Biochemist: The target is a GatB/YqeY domain-containing protein from Katanobacteria, possibly one domain of it: MLNKLKIALLKARKEKDALRVSVLGFLLSAIHNKEISLRGKDETFGDEHIAQVINTQIKQRKESIEQYTAGGRKDLADQETRELGVLEEISREYIQ

The starting minibinder is: SKIIRVKASQLEKEVEKNNIPEAQRIADELLKEVERELAKAKKNEEKASKAEQMILDTRLILAILAGAKAPLTEKQKEKIKKLLKQVLEQNQ

In silico complex, binder last:
């Protein structure tokens, strides 16, 4: 799973898909931090941790959409919605 | 960064005062500073990773403030404070 996400980032850069590059950047950074947090523990880093990170970022975007919408900031809600769409595509393609 | 620490402290103070407009202004400034940290990270993967997380946490603070009405609820204040603590932990 991790290598597939790294390949997806390289492809997004080659295609000049700035939104996907940004979302994959946030995602891979969070995955890296999760891997480091498990060093020296009895828990082994694996695909279940990558799925947890993806799901956490999905939840954050959904919360931000609700808050910006309640505050009348449709412009910011729309940006979060575009990022959510990319995360949901990644989840469908690589987790399930 | 000392600037991130100062702005996080100022943001927490305005949140406690229920001064949502000033909290929003400081959070916008904080976001700019954490974005500069990402640019400064260059090829350092660990610094870049920390900056990316600070950006996401700060963006969530901005979203909460955008959706809030004065006075902030205690739950909103606690969530913003937790996010600021996380930003400061990454700002090592």
């Amino acid at each position: 799973m991790l290598n597939k996400l790294k390949i997806a980032l390289l492809k997004a850069r080659k295609e000049k898909d700035a939104l996907r590059v940004s979302v994959l950047g946030f995602l891979l950074s969070a995955i890296h931090n999760k891997e480091i947090s498990l060093r020296g523990k009895d828990e082994t880093f694996g695909d279940e941790h990558i799925a947890q990170v993806i799901n956490t970022q999905i939840k954050q975007r959904k919360e931000s959409i609700e808050q910006y919408t309640a505050g009348g900031r449709k412009d910011l809600a729309d940006q979060e919605t575009r990022e959510l769409g990319v995360l949901e595509e990644i989840s469908r393609e690589y987790i399930q | 960064s000392k600037i991130i620490r100062v702005k996080a402290s100022q943001l927490e103070k305005e949140v406690e005062k229920n001064n949502i407009p000033e909290a929003q202004r400081i959070a916008d400034e904080l976001l700019k500073e954490v974005e500069r940290e990402l640019a400064k990270a260059k090829k350092n993967e660990e610094k870049a990773s920390k900056a990316e997380q600070m950006i996401l946490d700060t963006r969530l603070i901005l979203a909460i403030l955008a959706g809030a009405k004065a006075p902030l609820t205690e739950k909103q204040k606690e969530k913003i404070k937790k996010l600021l603590k996380q930003v400061l932990e990454q700002n090592q």

Structural biologist: Every structure and binding outcome here is computed, and none has been checked by experiment.

Biochemist: If we swap in E52R+R59V+L62K+I64T, does the binder hold on any differently?

Structural biologist: Yes, it is predicted to lose hold badly, with no reliable pose. The binder gives up Arg59's salt bridges to target Glu80 and Glu83, a plausible cause, but the combined swaps prevent assigning blame. The starting design remains our template.

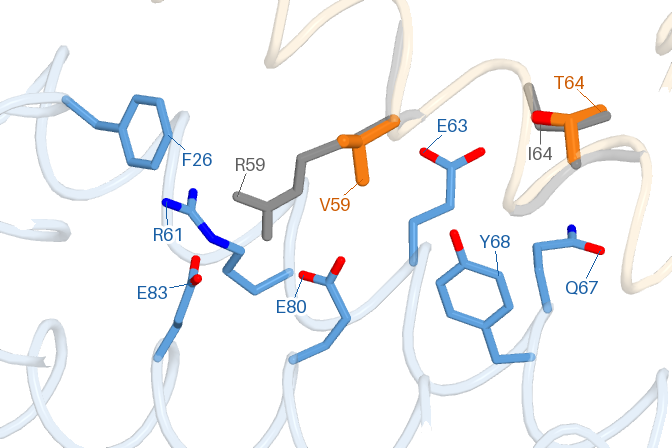
R59V and I64T overlaid on the earlier pose near target Glu63, Glu80 and Glu83, with old side chains gray, new ones orange and target residues blue. Dashes in these pictures mark polar contacts in a single prediction; the discussion ignores those that don't recur across predictions.

Biochemist: What's the binding verdict on E52Q?

Structural biologist: No real change is predicted, so the template stays. Like the glutamate, binder Gln52 rests against target Phe26 and Ser29, and it adds Gly25. The binder gains contacts with target Tyr68 but loses Ser49's hydrogen bonds to target Ser29 and Asn33, perhaps an even trade.

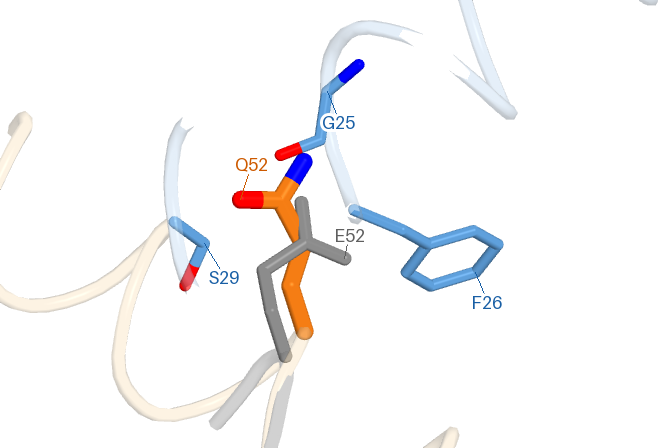
E52Q beside target Gly25, Phe26 and Ser29.

Biochemist: Say we engineer in S49A+Q53W+I64L+K79F. Gain, loss or no change?

Structural biologist: A large predicted loss. Binder Ala49 lacks the hydroxyl to bond with target Asn33, bulky Trp53 moves from target Ala30 to Asn33, and Phe79 forfeits the salt bridge to target Glu63. Any of these could contribute.

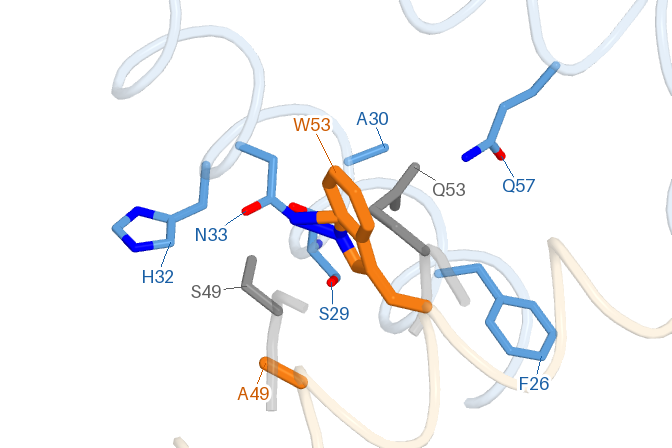
Q53W and S49A near target Ser29, Ala30 and Asn33.

Biochemist: Good or bad for binding: E46D+I55L+A63K+G67E?

Structural biologist: Very bad in the model, which finds no convincing placement. Binder Ala63 sits against target Ser64 and Tyr68, where a long, charged lysine may not fit. Binder Ile55, which leans on target Phe26, also changes shape, so the cause is unsettled.

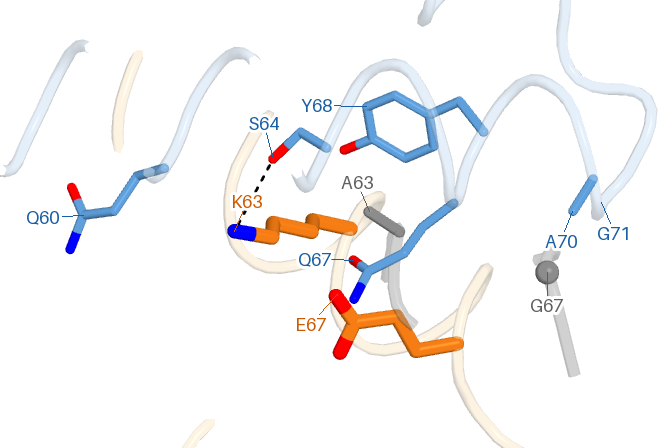
A63K and G67E near target Ser64, Gln67 and Tyr68.

Biochemist: Would E52R alone improve on the template?

Structural biologist: Yes, a predicted improvement, and it becomes the template. Binder Arg52 lies along target Gly25, Phe26 and Ser29 and hydrogen-bonds to Ser29, although binder Ser49 loses its hydrogen bonds. Glutamine covers the same residues without a gain, so arginine's reach and added bond probably matter more than removing the acid.

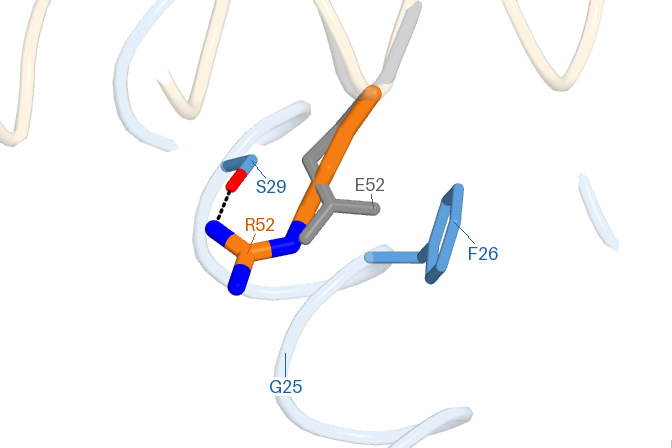
E52R beside target Gly25, Phe26 and Ser29.

Biochemist: Does D57E+A63S+A66R+K79V improve or worsen binding?

Structural biologist: It sharply worsens predicted binding, leaving no dependable pose. Binder Ala63 and Ala66 both sit against target Tyr68, and polar replacements may suit that ring poorly. Binder Val79 also cannot pair with target Glu63.

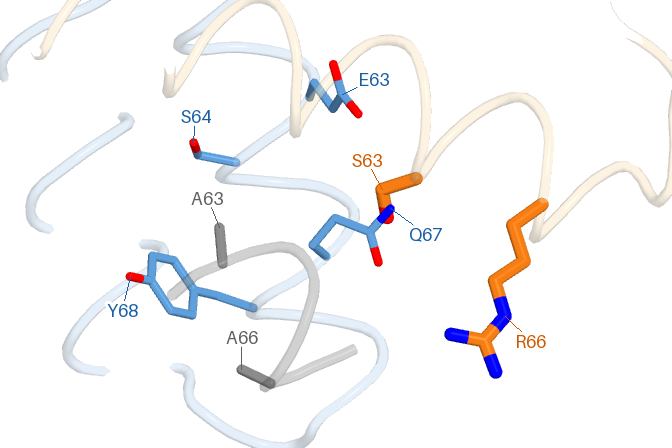
A63S and A66R overlaid on the earlier pose near target Ser64, Gln67 and Tyr68.

Biochemist: With M54Q, does the binder hold on any differently?

Structural biologist: Yes, its predicted hold is far weaker, and the model cannot place it confidently. Binder Met54 has no lasting target contact, so contacts don't explain this. It may support the binder's own fold in a way polar glutamine cannot.

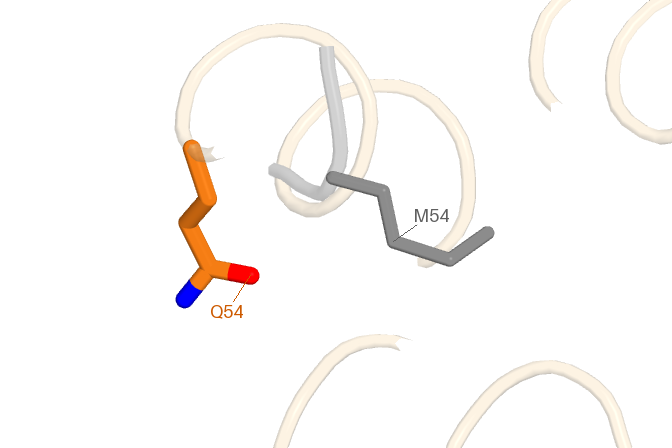
M54Q overlaid on the earlier pose, with no target residue close enough to draw.

Biochemist: What's the verdict on V34A+E37Q+N44D+D57E?

Structural biologist: Indifferent, by the prediction, and we keep the template. None of these positions steadily touches the target before or after, though binder Leu60 slips off target Gln60. That makes D57E a less likely culprit in its earlier combination.

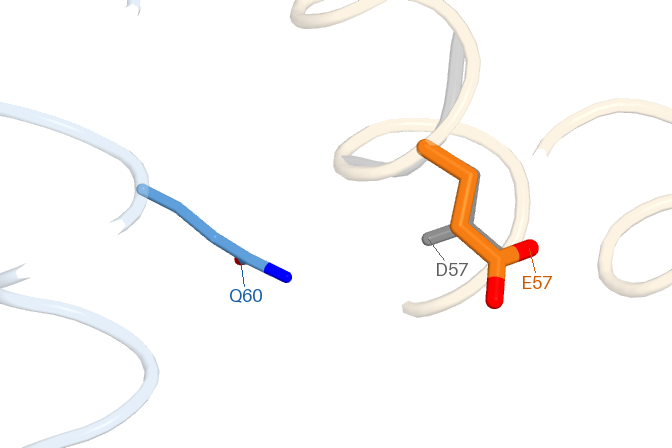
D57E near target Gln60.

Biochemist: Say we introduce K7Y. Gain, loss or no change?

Structural biologist: No real change is expected, so it isn't kept. Neither side chain, on the binder's first helix, engages the target. Binder Ser49 regains its hydrogen bonds to target Ser29 and Asn33 without evident benefit, suggesting they are secondary.

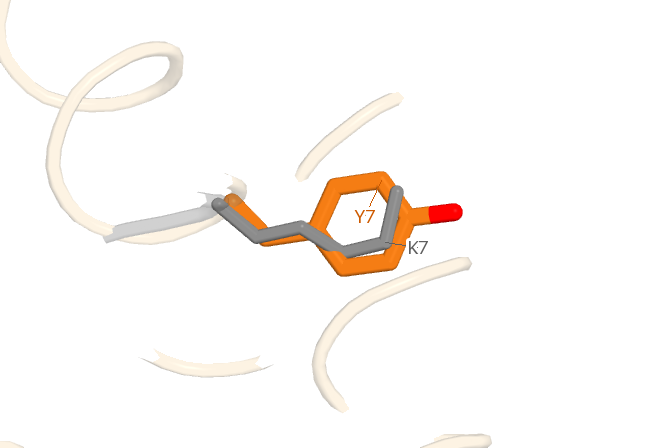
K7Y, with no target residue close enough to draw.

Biochemist: Good or bad: L60R+A63I+A66F+G67S?

Structural biologist: Bad, by a wide computed margin, and the pose shifts. Binder Arg60 loses leucine's packing on target Gln60 and Glu63, Ile63 spreads onto target Gln67, and Phe66 leaves target Tyr68 for Arg73. The binder's salt bridges to target Glu80 and Glu63 break, though one forms to Arg73. The added bulk may pry this end of the helix out of position.

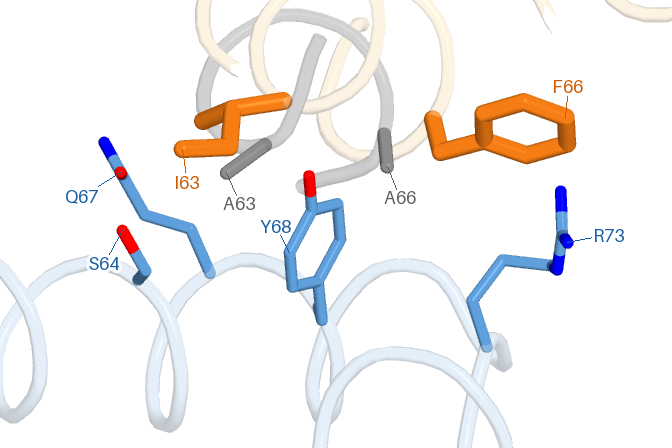
A63I and A66F near target Ser64, Gln67, Tyr68 and Arg73.

Biochemist: Would K2L+K42E+Q53L+L83Y improve our hit?

Structural biologist: Yes, it is predicted to, and the whole set enters the template. Binder Gln53 only grazes target Ala30 and Asn33, whereas Leu53 nestles against both and Ser29. Covering that patch with a nonpolar side chain is a plausible reason, but the swap isn't isolated. Binder Tyr83 brushes target Gln60, while Leu2 and Glu42 make no steady contact. Elsewhere, binder Asp28 pairs with target Arg73 and binder Arg59 settles on target Phe26, while the bridges to target Glu80 and Glu63 go.

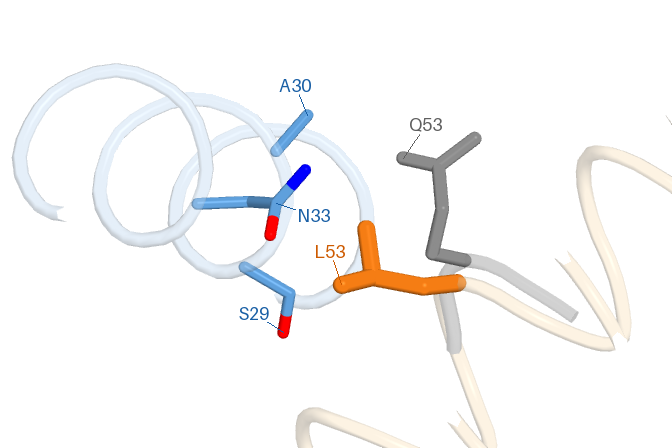
Q53L beside target Ser29, Ala30 and Asn33.

Biochemist: Does L56Y improve or worsen binding?

Structural biologist: Neither; it looks neutral in the model, so leucine stays. Binder Tyr56 keeps the contact with target Phe26, reaches Gln57 and hydrogen-bonds to Gln60. Losses elsewhere, including binder Leu62's packing on target Tyr68, may offset that.

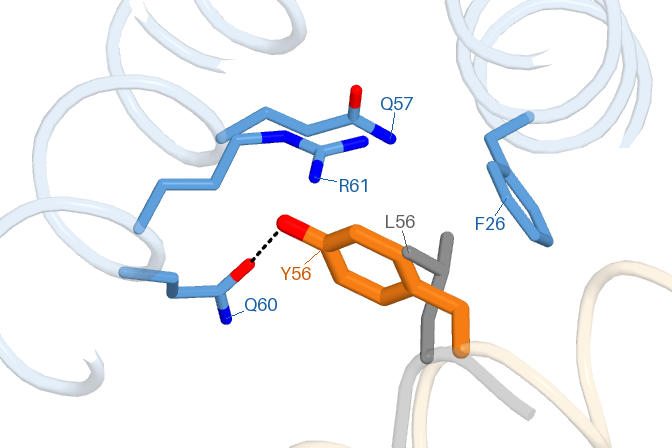
L56Y among target Phe26, Gln57, Gln60 and Arg61.

Biochemist: If we swap in only R59V, does the hold change?

Structural biologist: Yes, predicted binding collapses, with no trustworthy pose. Despite the like charge of nearby target Arg61, binder Arg59 lies against target Phe26, bridges to Glu83 and shares a backbone hydrogen bond with Tyr68. Valine has neither the reach nor the charge, and suits a helix less well. This swap could also account for the first round's loss.

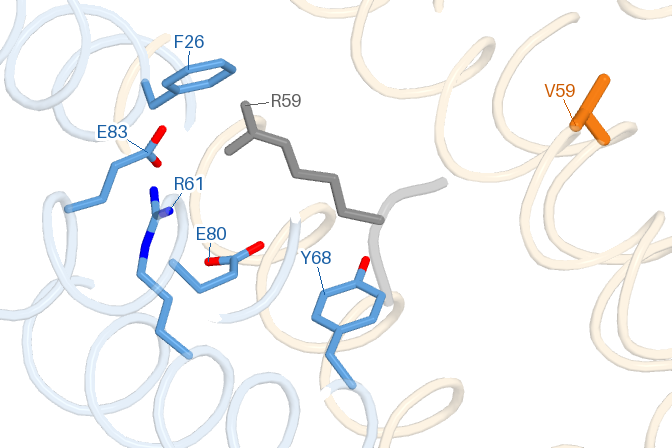
R59V overlaid on the earlier pose near target Phe26, Arg61, Tyr68, Glu80 and Glu83.

Biochemist: What's the verdict on D28S?

Structural biologist: Indifferent in the prediction, and the template stands. Binder Ser28 drops the salt bridge to target Arg73, while binder Arg59 regains target Glu80. The Arg73 pairing seems dispensable, as exposed salt bridges often are.

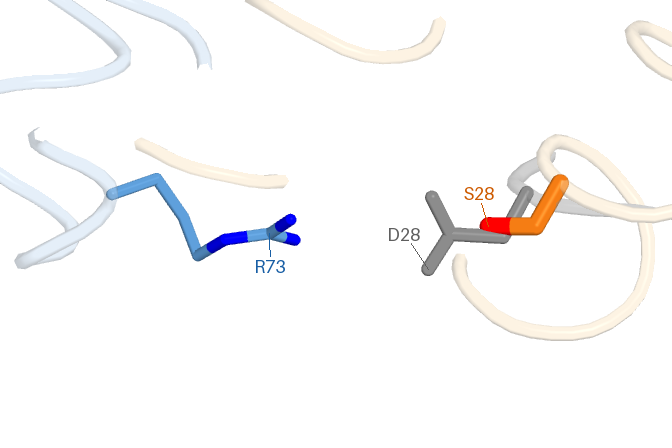
D28S near target Arg73.

Biochemist: Say we engineer in G67M. Gain, loss or no change?

Structural biologist: No real predicted change, so it isn't adopted. The binder's glycine hardly meets target Gln67, and methionine does lie against it, but covering a flexible polar side chain at the interface's edge probably earns little.

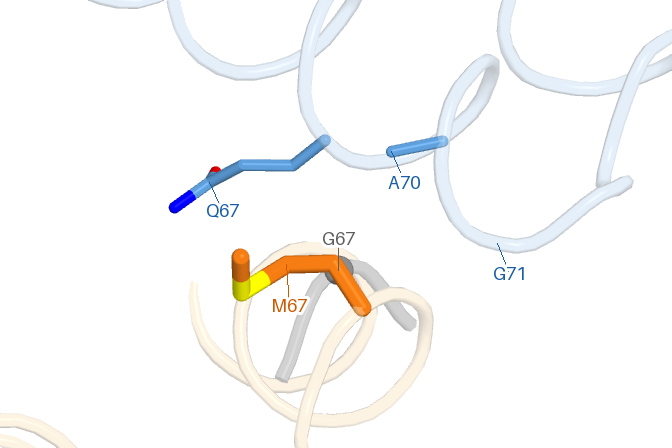
G67M near target Gln67, Ala70 and Gly71.

Biochemist: Good or bad: L53M+I55N+L56W+L62E?

Structural biologist: Bad, with weaker binding predicted. Binder Met53 trades target Asn33 for Phe26, and Trp56 keeps Phe26 while hydrogen-bonding to target Gln60. But binder Asn55 loses Phe26, and Glu62 leaves target Leu76 and scarcely reaches Tyr68. Putting polar groups against these greasy residues is the likeliest cost, though no swap is isolated.

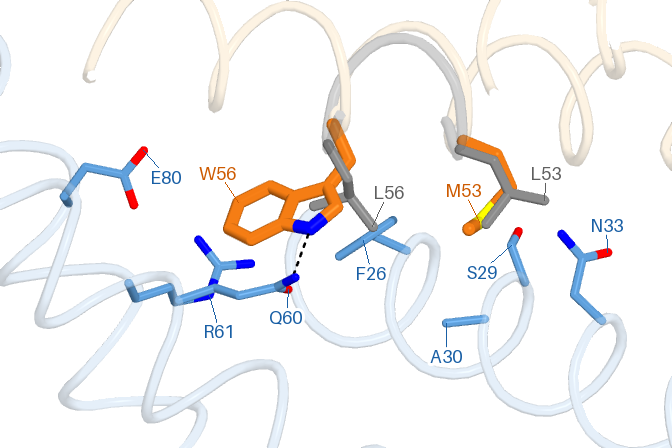
L56W and L53M near target Phe26, Ser29, Ala30, Gln60 and Arg61.

Biochemist: Which design comes out best overall?

Structural biologist: The template carrying K2L+K42E+E52R+Q53L+L83Y, with a confidently modelled interface and far better predicted binding than the start: SLIIRVKASQLEKEVEKNNIPEAQRIADELLKEVERELAKAEKNEEKASKARLMILDTRLILAILAGAKAPLTEKQKEKIKKYLKQVLEQNQ

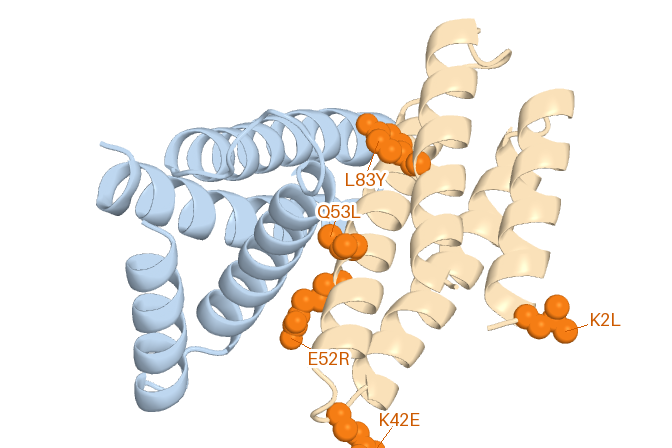
The final complex, with the target pale blue, the binder pale orange and side chains that differ from the start as orange spheres.

Biochemist: So what does this target want from a binder?

Structural biologist: The predictions favor one helix, the binder's third, spanning target Phe26 and Tyr68. They favor arginine at binder position 52, bonding to target Ser29, and at 59, reaching target Glu83; single swaps support both. They also favor nonpolar side chains on the binder: leucine at 53 over target Ala30, Ile55 and Leu56 on target Phe26, Leu60 on target Gln60, and Leu62 on target Tyr68 and Leu76. Small alanines at binder 63 and 66 appear to suit Tyr68. Those preferences rest mostly on combined swaps, and tyrosine does about as well at 56.

Extra contacts at the edge, such as those to target Gln67 or Arg73, bring little predicted benefit. The models argue against shortening binder Arg59 to valine, crowding the two alanines, or making the nonpolar face polar. They also favor keeping binder Met54, even though it has no steady contact with the target.